# Fitting a Helical Minibinder to a SnoaL-like Polyketide Cyclase

This site on a SnoaL-like polyketide cyclase posed a mixed chemical problem. Its leucines and prolines offered greasy surface to cover, but beside them lay acidic side chains and loop backbone, which need polar partners when water is displaced. A 70-residue minibinder faced both kinds of surface with two helices.

Target sequence: MPTPAEARRLVHHFTEAFNTGNLAHLDECIAEDYVQHNPDVPPGRAGLRGTVTRWRSFVTDLRVHADDVIAGEQRVVARLTVTGRQTGPLLGLPVTGRSFSLGIIDIWRIADGRFAEHWDEMDLLGLHRQLGLLPDRPESAR

Starting binder sequence: RRRRRRRTRRERRRLARQIYRLLLEYLRLRREMRRAQAQGPPDSEEVVKVRARLQRVKRRLQRRQRELMA

Modelled complex:
């Protein structure tokens, strides 16, 4: 069972990989055979390395902040805020050049002192709206 | 020769409805994917089918969004 300090250390490495581009952080916190349930992220530590690289390439001034870290039985939960300016095809989206603030809940299973399995929920509706990829609203009286 | 024309009010409403429908369907399929992944191995027939549907809807959504940006 992870302690709160261990949970914070693992989440720190996770966010620092995004914030600094130093992928050695992922060696500290991600199992090699990392099981991934987010359909936009390939499996394994290697898949996450690629994802970090793409986000850093497609988002100018990328910042990942852990607002909350919760340790549970064989689980870590983090509430994250991701900010930056979308300057490349992030998630395959058309390039907008717009700034965004994306809320994410990450849930991990812990094994052997590392994140072994990952689920997330992202405020994708909010992201699409902030990037101007949704019309302001459909007219209700059609 | 490329042409740019203003969209009519009707055309804007149609595009807006299409984008909202596709985004909602995309989000629903992401939830369905998580259910499928929880119920079987990652390469199960159900997971493969849901992934294919998810990617198809995602591509259609992005095409409409590119139209919005044009």
């Amino acid at each position: 069972m992870p302690t709160p300090a261990e949970a914070r250390r693992l989440v720190h490495h996770f966010t620092e990989a995004f914030n600094t581009g130093n992928l050695a952080h992922l060696d500290e916190c991600i199992a090699e055979d990392y099981v991934q349930h987010n359909p936009d992220v390939p499996p394994g530590r290697a898949g996450l390395r690629g994802t970090v690289t793409r986000w850093r390439s497609f988002v100018t001034d990328l910042r990942v902040h852990a607002d909350d870290v919760i340790a549970g039985e064989q689980r870590v939960v983090a509430r994250l805020t991701v900010t930056g300016r979308q300057t490349g095809p992030l998630l395959g989206l058309p390039v907008t050049g717009r700034s965004f603030s994306l809320g994410i809940i990450d849930i991990w299973r812990i094994a052997d002192g590392r994140f072994a399995e990952h689920w997330d929920e992202m405020d994708l509706l909010g992201l699409h709206r902030q990037l101007g990829l949704l019309p302001d609203r459909p007219e209700s009286a059609r | 020769r490329r042409r740019r024309r203003r969209r009519t009010r009707r055309e804007r409403r149609r595009l807006a409805r299409q984008i909202y429908r596709l985004l909602l369907e995309y989000l629903r399929l992401r939830r369905e994917m998580r259910r499928a992944q929880a119920q079987g191995p990652p390469d199960s027939e159900e997971v493969v089918k849901v992934r294919a549907r998810l990617q198809r809807v995602k591509r259609r959504l992005q095409r409409r969004q590119r139209e919005l940006m044009a």

All structures and binding outcomes here were computed, and none was checked by experiment. Each mutant was built on and compared with the reference, meaning the best design up to that point.

## 1. L23I

Basically, L23I pushed predicted binding downward, and the starting design remained the reference. On the binder's first helix, L23 had rested against target L125, H128 and L134. Isoleucine, which branches nearer the backbone, lost L125, and hydrogen bonds from binder Q62 and Q65 to target L91 and H128 also disappeared.

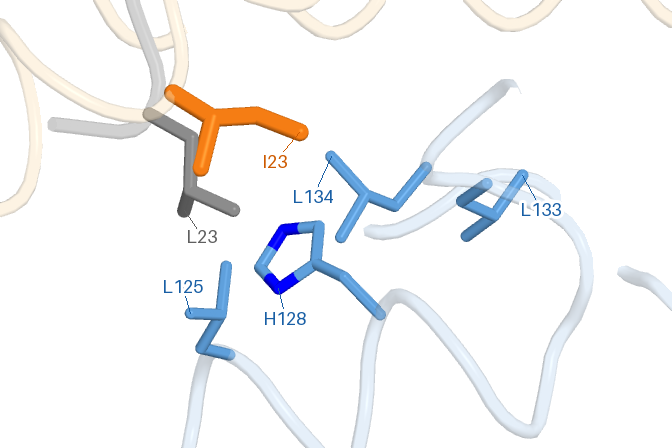
L23I beside target L125, H128 and L134, with the old side chain gray, the new one orange and target residues blue. Here and below, any dashes link polar atoms that lie close in one sampled model; the text follows the consensus of the predictions, so the two can differ.

## 2. Y26F+L27F

Given Y26F+L27F, the binder was predicted to bind no differently, so neither edit was kept. On the first helix, F26 settled against target L124, which tyrosine had only grazed, while F27 kept L124 and added target L125. Extra contact alone was apparently not enough.

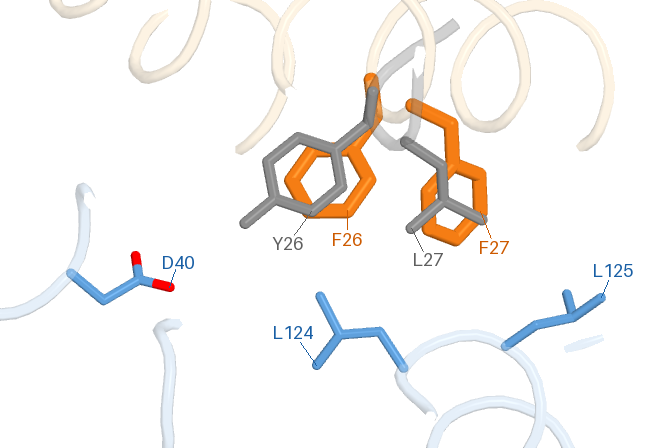
Y26F+L27F with target D40, L124 and L125.

## 3. Q37M

The binder with Q37M was expected to bind more avidly than the reference, and replaced it. Both side chains lay against target H37 from the first helix, but binder M33 now also met target P39. Flexible, nonpolar methionine may have seated this stretch of helix better on the loop.

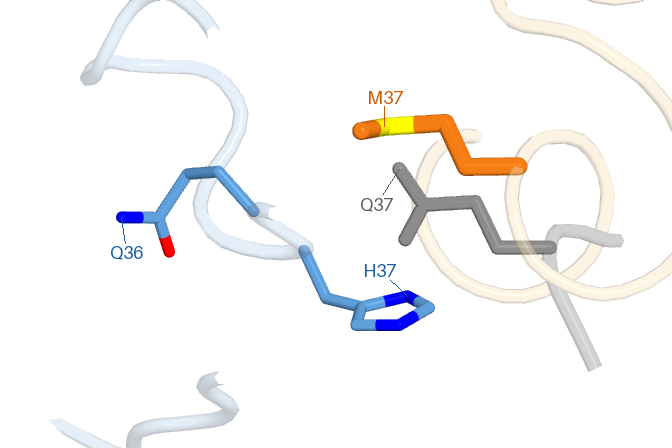
Q37M beside target Q36 and H37.

## 4. A16G

The A16G mutant was assessed next, and its modelled binding was on par with the reference, which stood. Alanine's methyl group on the first helix had touched target P135, whereas glycine scarcely reached it. That small contact seemed dispensable.

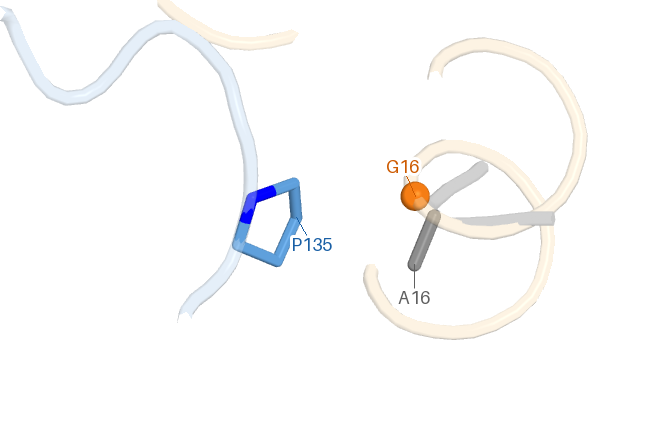
A16G next to target P135.

## 5. Y20D

Y20D drove predicted binding down and was dropped. From the first helix, Y20 had covered target L134 and hydrogen-bonded to target R129 and the P135 backbone. Aspartate merely brushed P135, probably being too short and too polar to replace the ring.

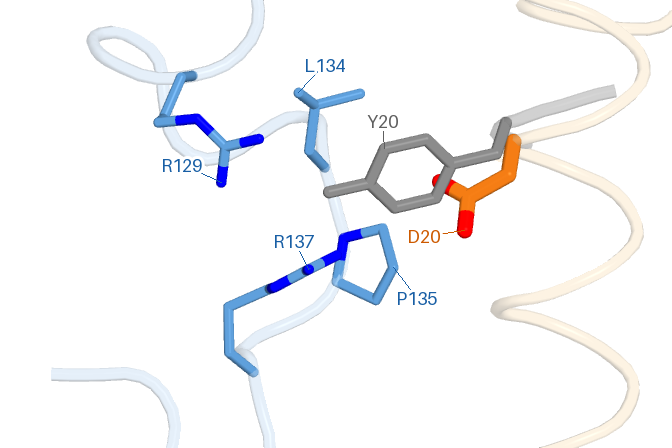
Y20D among target R129, L134, P135 and R137.

## 6. R30K

With R30K, the binder was predicted to bind worse, so arginine stayed. Lysine at this first-helix position preserved the salt bridge to target D40 and the contact with P39, but lost target L124. Although binder M37 gained target P39, arginine's longer reach and flat tip appeared to matter beyond its charge.

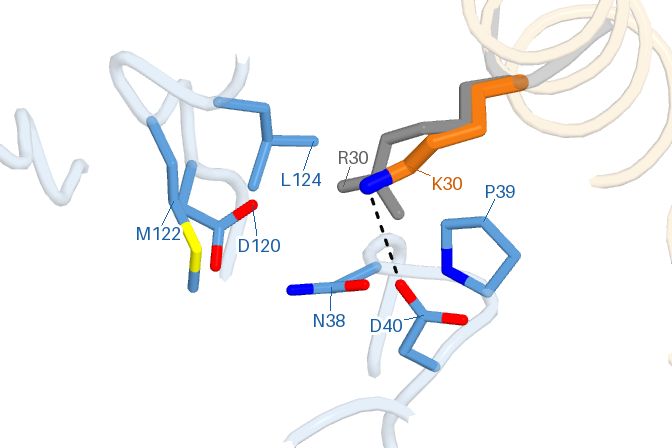
R30K with target P39, D40 and L124.

## 7. R13S+I19V

The binder carrying R13S+I19V was expected to bind less avidly than the reference and was set aside. On the first helix, serine gave up a faint contact with target P138, while valine only skimmed the loop where I19 had sat against target L134 and P135. The shorter hydrophobe was a plausible cause, but neither edit was tested alone.

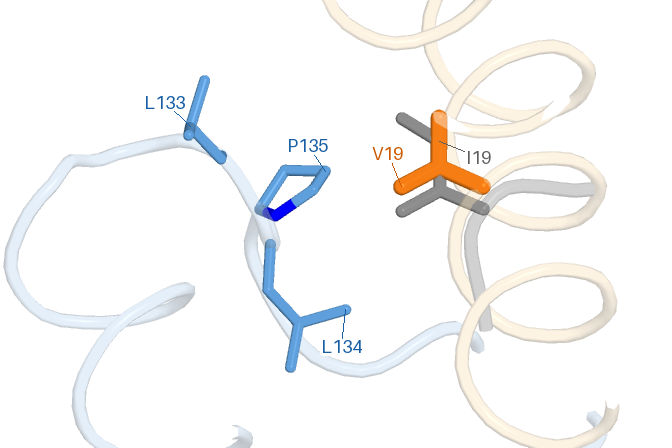
I19V beside target L133, L134 and P135.

## 8. Y20L

For the Y20L mutant, computed binding was weaker than that of the reference, and tyrosine stayed. Leucine still met target L134 but could not hydrogen-bond to target R129 or the P135 backbone. As with aspartate, the loss suggested that this position needed a large ring, a hydrogen-bond donor, or both.

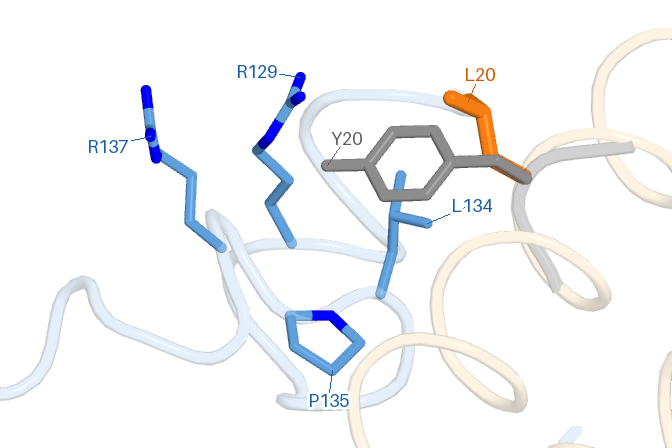
Y20L among target R129, L134, P135 and R137.

## 9. Q65N

Q65N sent predicted binding sharply downward and was rejected. On the second helix, Q65 had touched target P94 and L133 while hydrogen-bonding to H128 and the L133 backbone. Asparagine's amide, one methylene closer in, may have fallen short of those partners, but the mutant could not be placed reliably enough to tell.

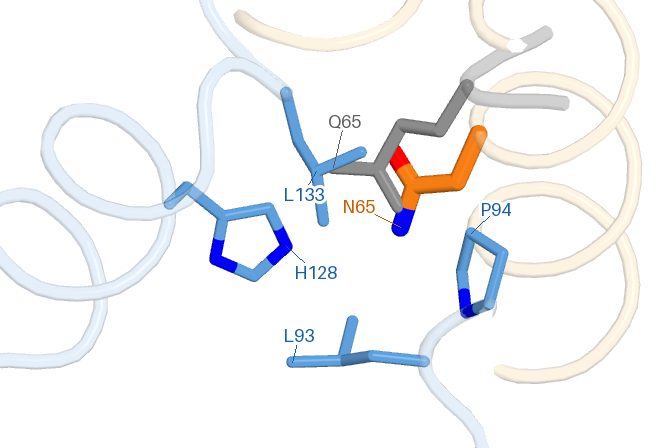
Q65N with target P94, H128 and L133.

## 10. L23I

Given L23I, now alongside Q37M, the binder was predicted to bind about as well as the reference, which stood. This time isoleucine retained target L125, H128 and L134. Keeping L125 might explain the milder result, though isoleucine offered no advantage in either setting.

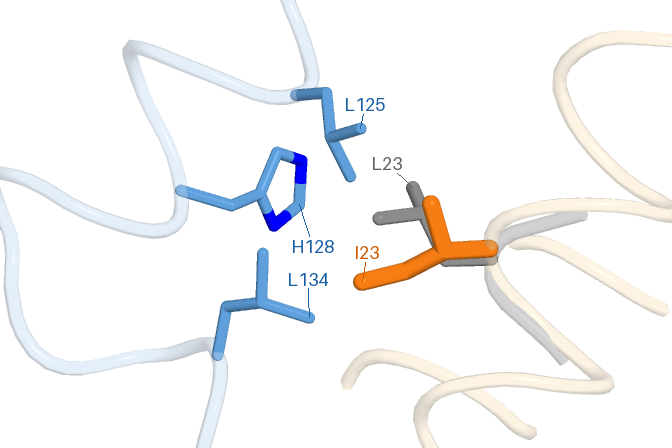
L23I against target L125, H128 and L134.

## 11. I19S

The binder with I19S was expected to bind far less avidly than the reference and was discarded. Serine abandoned target L134 and P135, and hydrogen bonds from binder Y20 and Q62 to the target backbone vanished too. Together with the valine-containing mutant, this suggested that nonpolar bulk here steadied the wider interface.

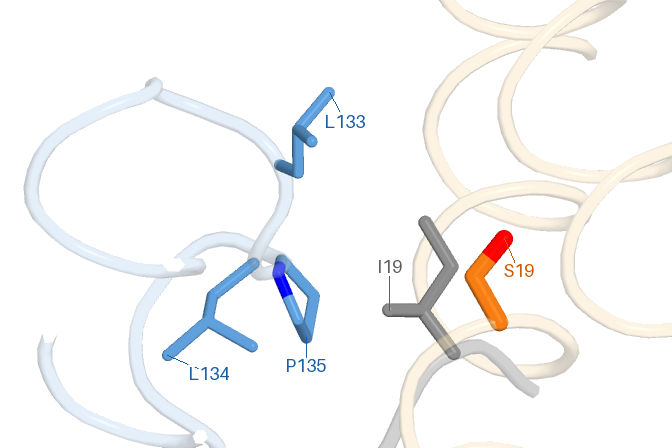
I19S beside target L133, L134 and P135.

## 12. R30E+R34A

When R30E+R34A was assessed, modelled binding was far weaker than that of the reference, and both edits were dropped. These first-helix arginines had formed salt bridges with target D40 and E121, respectively. No trustworthy bound arrangement emerged, plausibly because glutamate repelled one acid while alanine left the other unpaired. Their separate costs remained unknown.

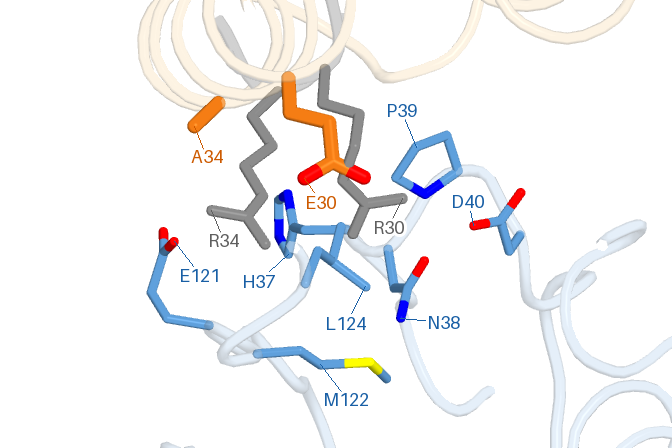
R30E+R34A with target P39, D40, E121 and L124.

## 13. Q62R

Basically, Q62R moved predicted binding nowhere, so glutamine stayed. On the second helix, arginine kept the hydrogen bond to the target G92 backbone, added one to L91 and touched L93. Binder K58, however, lost its salt bridge with target D40, perhaps cancelling those gains.

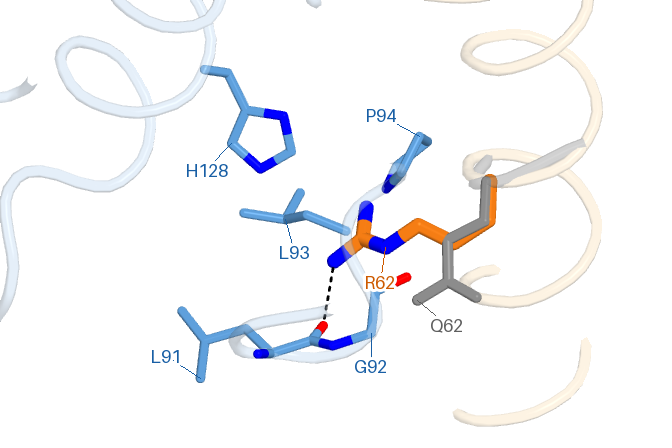
Q62R beside target L91, G92 and L93.

## 14. A16M

With A16M, the binder was predicted to bind far worse, and alanine was retained. Methionine still touched target P135, but binder Y20 lost its hydrogen bond there, and binder L68 lost target L133 and P135. Since glycine had been tolerated, the added bulk probably pushed the loop out of place.

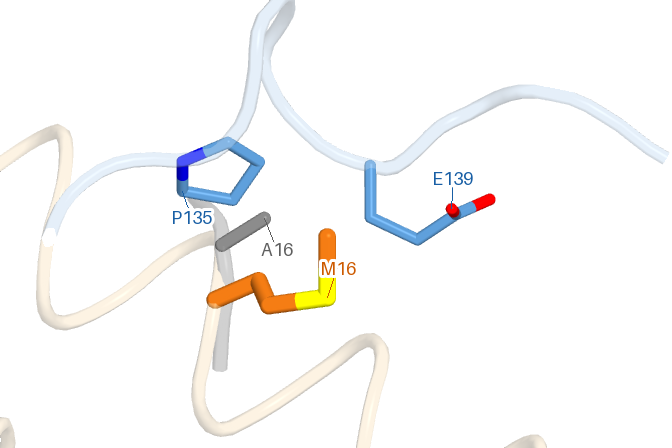
A16M near target P135 and E139.

## 15. L68E

The binder bearing L68E was expected to bind less avidly than the reference and was not kept. Near the end of the second helix, leucine had nestled against target L133 and P135. Glutamate only grazed target G132 and P135, its charge presumably ill suited to this nonpolar patch.

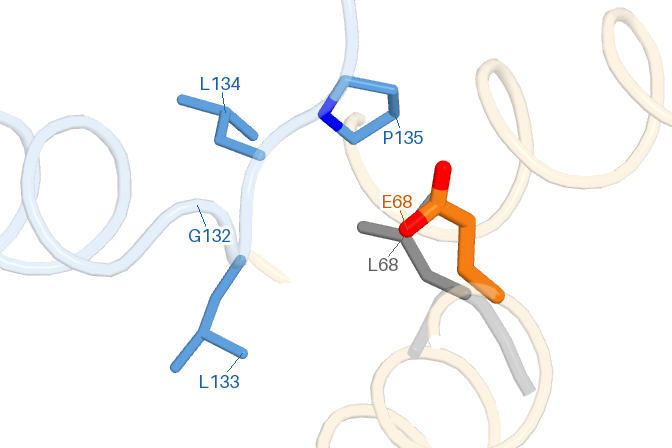
L68E with target G132, L133 and P135.

## 16. L23F

For the L23F mutant, computed binding was stronger than that of the reference, and it became the new reference. Phenylalanine kept target L125, H128 and L134 and added L124. Binder R17 and Y20 also gained contacts along target D136 to P138, although binder L68 lost P135. The broad ring seemed to fill this leucine-rich surface better than leucine or isoleucine had.

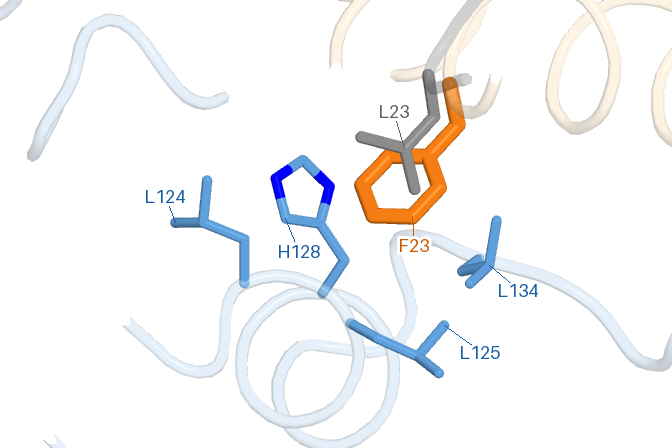
L23F among target L124, L125, H128 and L134.

## 17. Y20W+R34K

Y20W+R34K pushed predicted binding upward, and both edits were kept. Tryptophan, like tyrosine an aromatic donor, retained target L134, R137 and the hydrogen bond to the P135 backbone. It gained target L125 while giving up D136, P138 and the hydrogen bond to R137. Lysine preserved the salt bridges to target D120 and E121 and added contact with P39. Either edit, or both, could have supplied the gain.

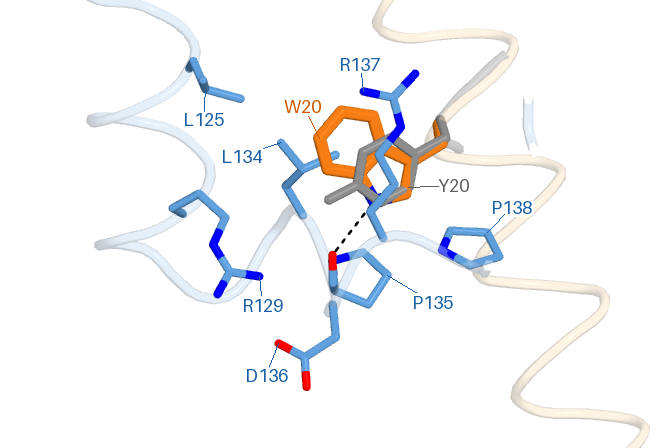
Y20W with target L125, L134, P135 and R137.

## What this target wants from a binder

The best design overall carried Y20W+L23F+R34K+Q37M. It was predicted to bind far better than the start, with a confidently modelled interface.

Final binder sequence: RRRRRRRTRRERRRLARQIWRLFLEYLRLRREMKRAMAQGPPDSEEVVKVRARLQRVKRRLQRRQRELMA

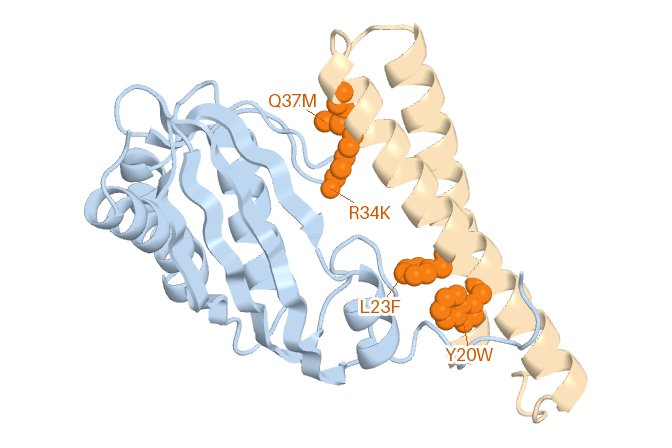
The whole final complex, with the target pale blue, the binder pale orange and side chains that differ from the start as orange spheres.

The predictions favored a hydrophobic binder face against the target's leucine-rich helix and following loop: isoleucine at 19, an aromatic hydrogen-bond donor at 20, phenylalanine at 23 and leucine at 68. Further along the first helix, they favored methionine at 37 against target H37.

Among polar binder residues, they favored arginine at 30 for target D40, a positive side chain at 34 for target D120 and E121 (though 34 was never edited alone), and glutamine at 65 for target H128 and the L133 backbone. They disfavored bulk at binder position 16, smaller side chains at 19, 20 and 65, negative charge at 68, and the joint removal of the positive charges at 30 and 34.